# A nanobody against a cyclic nucleotide-binding domain

The starting design is a nanobody that lays its three CDR loops across the helix and strand surfaces of a cyclic nucleotide-binding domain-containing protein from Planctomycetota. All structures and binding outcomes here are model predictions, and experiments might show otherwise.

Target: MRLAGTTFKEAGKEFPKGTVLFKEGDVGTEMYLINSGEVKLSRKTIHGNVVLATLGFGEFFGEMSVITNKPRTVTAETISDCRLNVISKDILETLITGNPLVALSILKKLVFRLEDTYDLIEDLYIKHVKQDKLRNVS

Starting design: EVQLLESGGGEVQPGGSLRLSCAASGFTKYRYTDHWYRQAPGKQREWVSTINFYGETKYAESVKGRFTISRDNAKNTLYLQMSSLRAEDTAVYYCARRGYFPPSDPVWGQGTLVTVKP

Predicted starting complex, target first:
């Protein structure tokens, strides 16, 4: 698995299906890059757990705590056997210093996530406006 | 509804080539990761290749250097270019698609048979 041509160890770390990597509210200083398998991100609500994303090959997660120094915002759990590269804050800084294209690769993926969020917000706004018009007519 | 339909399977001599296609229909504007799997008679289904939303690719060791996954987003079609085919490549080949934002269950095609003659 690569970030901007930087090669991580091929094996990474193995995590069996059902491994809770971190929980919402935990303090953590590492992010994860998925080499193989799938990881579920979830959050507790008053209506139970909500799955926010299912991530696979080439995706990373846990970066918000590394970048912001804030507690984990979600619970991450493997839903298959996974091979993950575990990237501490110190390792990330070393990778970026040695190859600044690593930072650019992360930024590009975050920009794509932001664009998806704009699309989702637009769709929810359109639904809300339609529901308001239906209620005002009736 | 959402559908995946494979095509391009057939009989081929050892060392030959085939190009499989997987046409997707009914999908909305979600981001997808696409896969090829295969199942030989009497064996479990095994992963062959993946192309993620960003266009990054990964291959099973047994096919690396011989198979190439690609995607044409305008035609909503996934491809598997197979070359240097061997008898052990004989299998039913399946495509699969999974959405990541928002999350979705995988959708599977019906399969296309590839037979490499002895």
């Amino acid at each position: 698995m690569r970030l901007a041509g930087t090669t991580f160890k091929e094996a990474g770390k193995e995590f069996p299906k059902g491994t809770v990597l971190f929980k919402e509210g935990d303090v953590g200083t590492e992010m994860y890059l998925i080499n193989s398998g799938e990881v579920k991100l979830s959050r507790k609500t008053i209506h139970g757990n909500v799955v926010l994303a299912t991530l696979g090959f080439g995706e990373f997660f846990g970066e918000m705590s590394v970048i912001t120094n804030k507690p984990r915002t979600v619970t991450a759990e493997t839903i298959s056997d996974c091979r993950l590269n575990v990237i501490s804050k110190d390792i990330l800084e070393t990778l970026i210093t040695g190859n600044p294209l690593v930072a650019l690769s992360i930024l590009k993926k975050l920009v794509f996530r932001l664009e998806d969020t704009y699309d989702l917000i637009e769709d929810l706004y359109i639904k809300h406006v339609k529901q308001d018009k239906l209620r005002n007519v009736s | 509804e959402v559908q995946l339909l494979e095509s391009g399977g057939g009989e081929v001599q050892p060392g030959g080539s085939l190009r499989l296609s997987c046409a997707a229909s009914g999908f909305t504007k979600y981001r997808y990761t696409d896969h090829w799997y295969r199942q030989a008679p009497g064996k479990q289904r095994e992963w062959v290749s993946t192309i993620n939303f960003y266009g990054e690719t990964k291959y099973a060791e047994s096919v690396k250097g011989r198979f190439t996954i690609s995607r044409d987003n305008a035609k909503n079609t996934l491809y598997l270019q197979m070359s240097s085919l061997r008898a052990e490549d004989t299998a039913v080949y399946y495509c699969a698609r999974r959405g990541y934002f928002p999350p979705s269950d995988p959708v599977w095609g019906q399969g296309t048979l590839v037979t490499v003659k002895p």

Numbering is sequential along each chain and follows no antibody scheme. In CDR1, K29 and R31 pair with target D123 and D116. CDR2 meets target N35, F57, E59, K109 and F112, while CDR3 covers target V51 to G56 and reaches E38.

## The central contacts of CDR2 and CDR3

The first step, Y54Q, gives a poorer predicted binder than the start. The tyrosine hydrogen-bonds to target E59 and rests against E59, K109 and F112. Glutamine cannot be placed reliably, so loss of that ring packing is only a likely explanation.

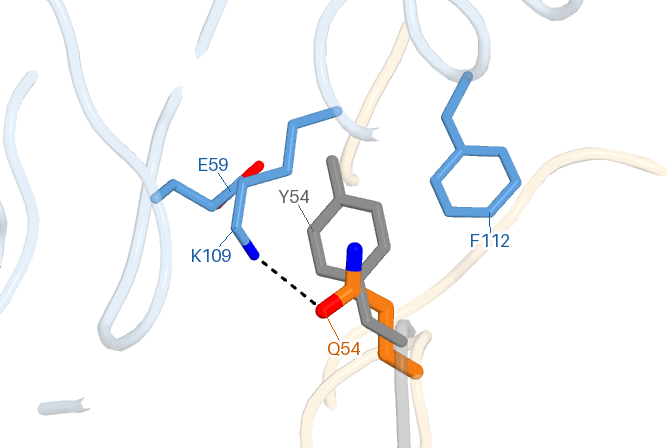
Y54Q beside target E59, K109 and F112, with the old side chain gray, the new one orange and target residues blue. In every panel, a dashed line is a polar contact in that particular model; some don't hold up in repeat predictions, and the text doesn't count them.

F53R/Y100M yields a better predicted binder and becomes the running best. Binder position 53 trades packing against target F112 for salt bridges to E59 and D116, despite the positive R113 nearby. M100 keeps contact with target T54 and L55, reaches E59 and forms a backbone hydrogen bond with T54. Either mutation could supply the gain.

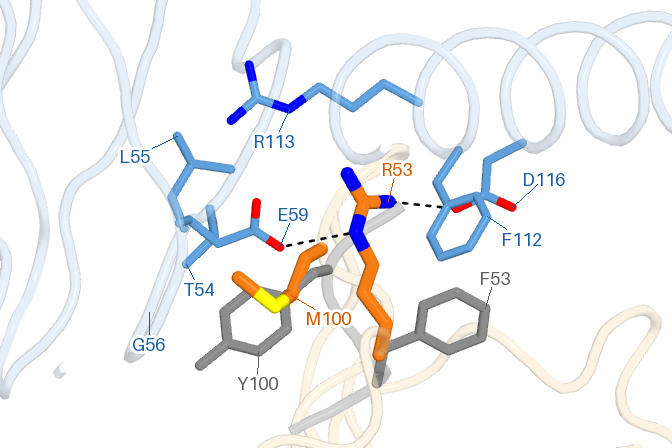
F53R/Y100M among target T54, L55, E59, F112, R113 and D116.

With D105E, predicted binding is about the same, and the mutation is not kept. Neither acidic side chain makes a lasting contact with the target.

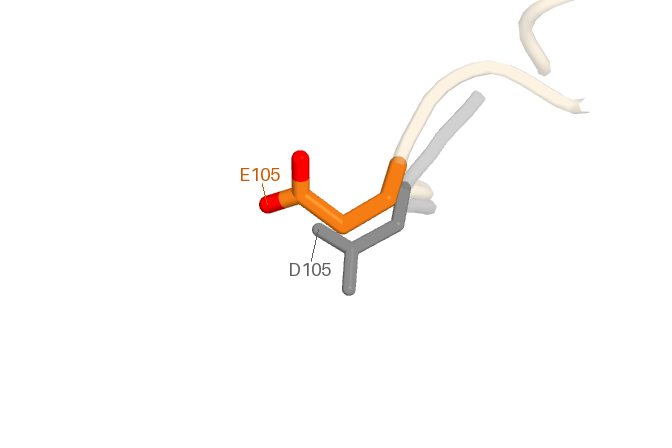
D105E, with no target residue near enough to draw.

Y54Q/P103W is a poorer predicted binder than the running best. Q54 still lies against target K109 and F112 but loses E59, and binder R53 loses its bridge to target D116. Position 103 leaves the target strand at V51 to A53 for L120 and L124. The first step makes glutamine a suspect, although tryptophan may contribute.

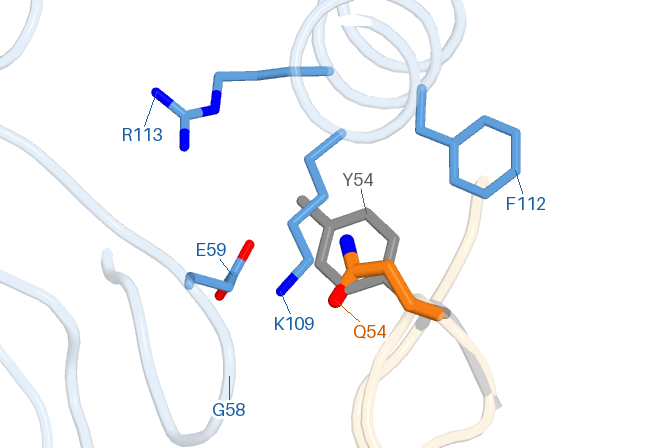
Y54Q near target E59, K109, F112 and R113.

R53Y/Y54D produces a far poorer predicted binder. Y53 hydrogen-bonds to target K109 but gives up both of arginine's salt bridges, while the short D54 only grazes K109. Binder E56 also loses its bridge to that lysine. Removing a positive charge and adding a negative one probably suits the surroundings of target E59 badly.

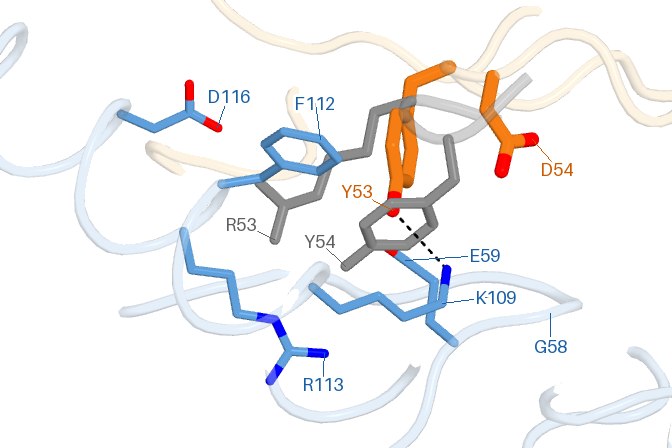
R53Y/Y54D with target E59, K109, F112 and D116.

## CDR1 on the acidic helix, CDR2 on the F57 loop

Y30K/T57I makes a better predicted binder, and both mutations are carried forward. Y30 has no stable partner, whereas K30 pairs with target D119, and neighbouring K29 shifts from D119 to D123. Binder position 57 only brushes target F57 before and after, so the lysine is the likelier cause, though it is not tested alone.

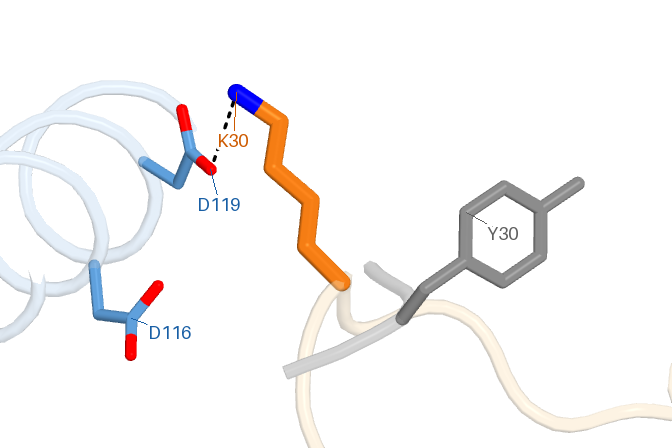
Y30K beside target D116 and D119.

After E56D/K58Y, the design is a far poorer predicted binder. The shorter D56 keeps the salt bridge to target K109 but no longer lies against F57. Y58 exchanges a hydrogen bond to the target backbone at N35 for one at G58. Its added packing, against target M1 and G58, apparently cannot offset the losses.

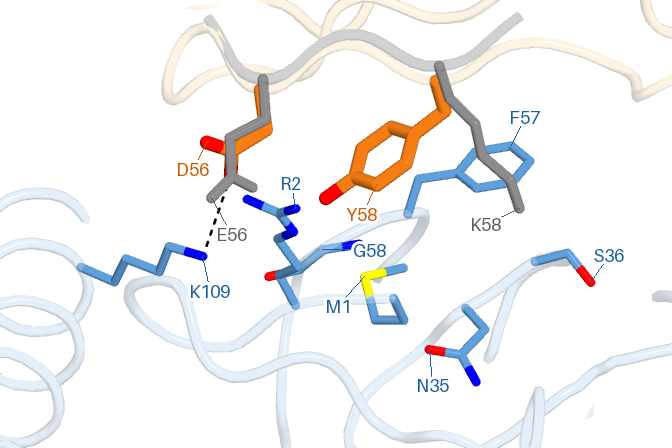
E56D/K58Y among target M1, N35, F57, G58 and K109.

E56Y alone also gives a far poorer predicted binder. Tyrosine preserves the contact with target F57 but cannot form the salt bridge to K109, which suggests that the charge matters here.

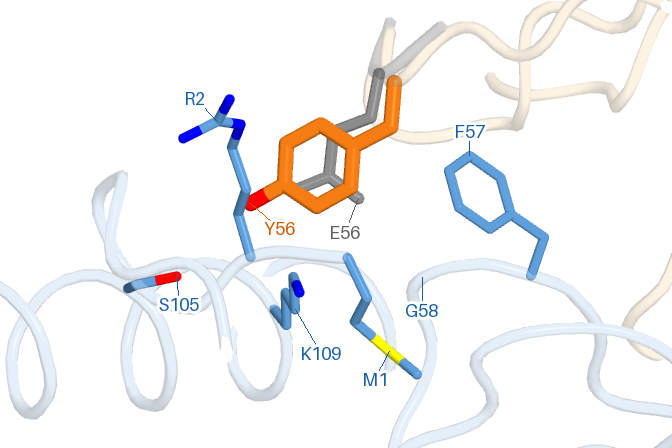
E56Y near target F57 and K109.

## The strand surface around E38

P106K is a better predicted binder and becomes the running best. Proline has no steady contact, while lysine forms a salt bridge with target E38, already the partner of binder R98. The extra charge pairing plausibly helps, though the loop also adjusts, bringing binder F101 against target L120.

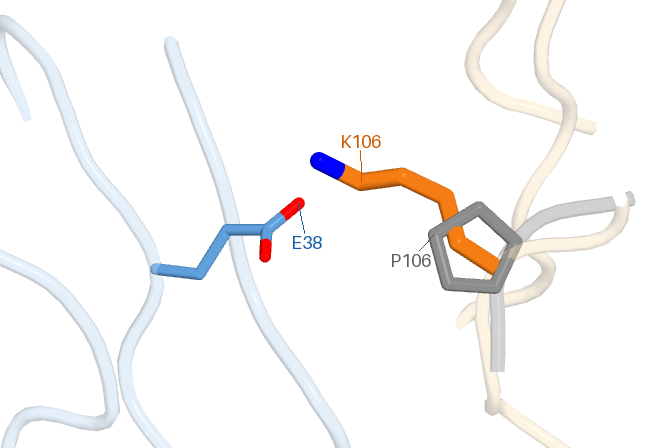
P106K beside target E38.

The charge reversal R98E leaves a poorer predicted binder. Arginine pairs with target E38 and rests on T54. Glutamate loses both contacts and puts a negative charge beside E38, where repulsion is likely.

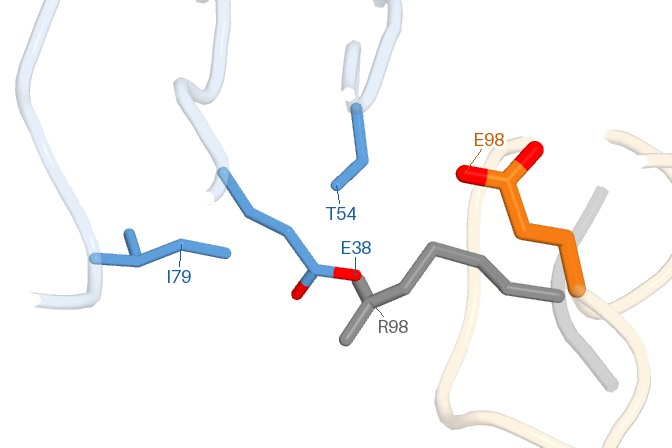
R98E with target E38, T54 and I79.

A far poorer predicted binder results from K58E/R98L. E58 finds a salt bridge with target R2 but surrenders the hydrogen bonds to N35. L98 still touches target T54 but cannot pair with E38, and binder M100 loses its backbone bond to T54. The cost cannot be divided between the two mutations.

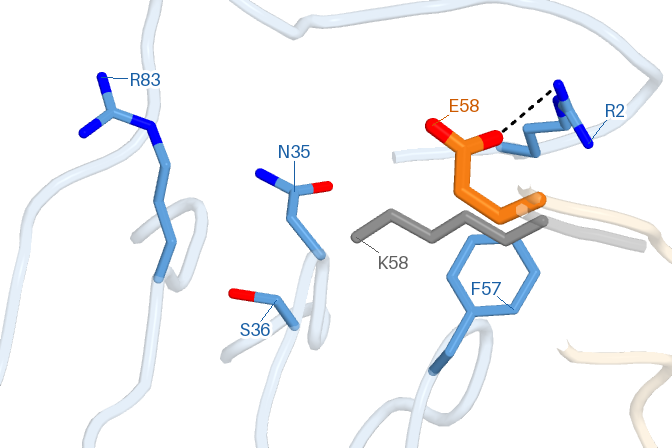
K58E near target R2, N35 and F57.

## Across the strands and the helix

M100E/K106Y makes the design a poorer predicted binder. Methionine lies between target L55 and R113 and bonds to the backbone of T54, whereas glutamate holds no stable contact. Y106 hydrogen-bonds to target E38, replacing a charge pair with a neutral partner.

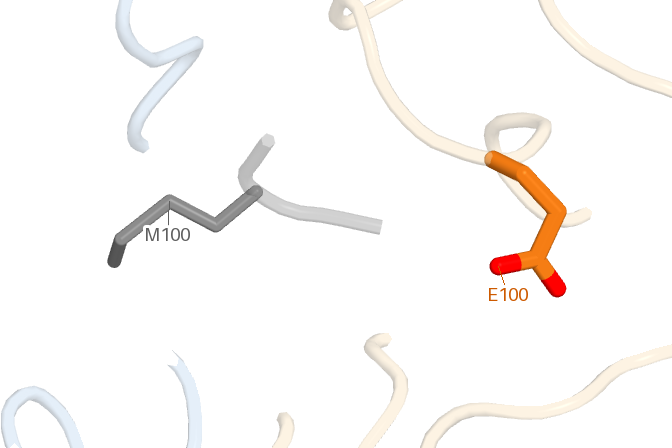
M100E, with the old binder laid onto the new pose and no target residue near enough to draw.

K30Y/R53Y is a far poorer predicted binder. K30 by now bridges target E115 and D119, and R53 bridges D116. Y30 instead lies against target D119 and L120 and hydrogen-bonds to D123, while Y53 hardly reaches E59 or D116. This acidic face seems to prefer positive charges to aromatic rings.

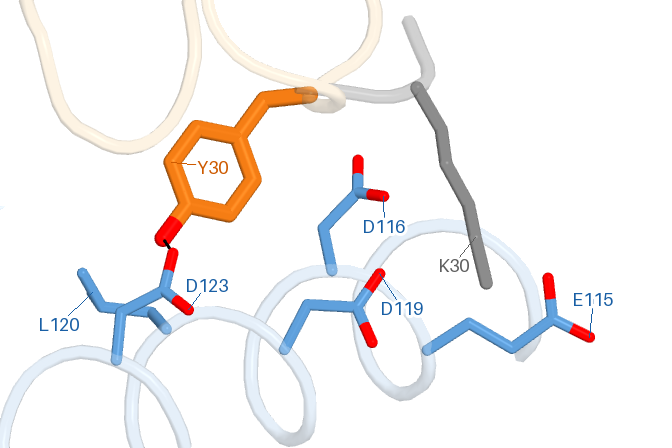
K30Y beside target E115, D119, L120 and D123.

Restoring the starting residue with M100Y gives a poorer predicted binder. Tyrosine keeps target L55 but loses R113 and the backbone bond to T54. This isolates a benefit of methionine, perhaps because its flexible chain lets the loop settle against the strand.

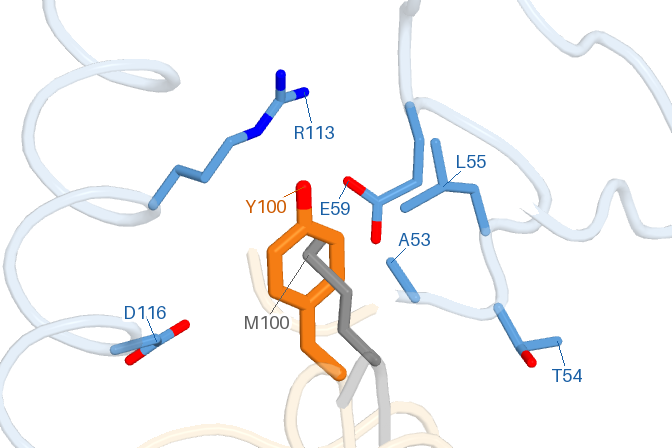
M100Y among target T54, L55 and R113.

K30H/K58Y yields a far poorer predicted binder. Histidine, usually neutral, touches target D119 and hydrogen-bonds to D123 but lacks lysine's salt bridges. Y58 again abandons target N35 for the backbone of G58, and binder M100 loses its bond to target T54.

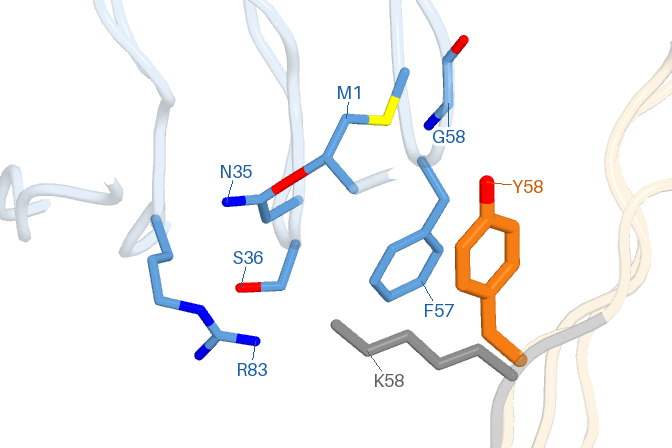
K58Y near target N35, F57 and G58.

## The whole interface

The best design overall carries Y30K/F53R/T57I/Y100M/P106K. It is a far better predicted binder than the start, and its interface is modelled with confidence.

Final design: EVQLLESGGGEVQPGGSLRLSCAASGFTKKRYTDHWYRQAPGKQREWVSTINRYGEIKYAESVKGRFTISRDNAKNTLYLQMSSLRAEDTAVYYCARRGMFPPSDKVWGQGTLVTVKP

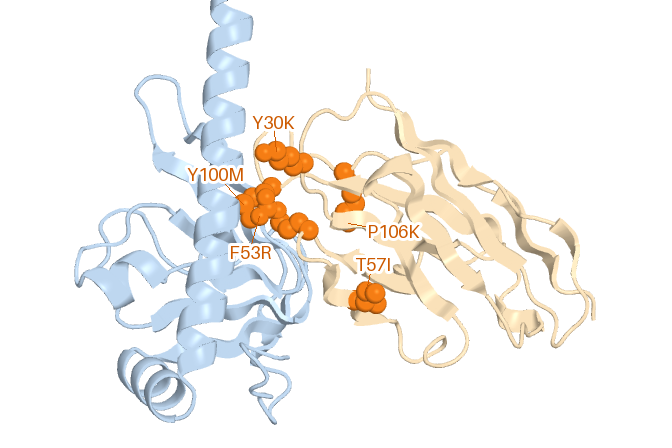
The final complex, with the target pale blue, the binder pale orange and side chains that differ from the start as orange spheres.

The predictions favor positive side chains facing the target's acidic patches: binder K30, R31 and R53 against E115, D116 and D119, and binder R98 and K106 against E38. In CDR2 they favor tyrosine at 54 over target E59, K109 and F112, glutamate at 56 to reach both K109 and F57, and lysine at 58 to bond with N35. At binder position 100, flexible methionine is preferred to tyrosine. The preferences at 30, 53 and 58 rest on paired mutations, and that at 31 on contacts alone.

The changes to avoid are an acid facing target E38, a smaller polar residue in place of binder Y54, and aromatic replacements for residues that form salt bridges. Here, new packing seldom makes up in predicted binding for a lost charge pair.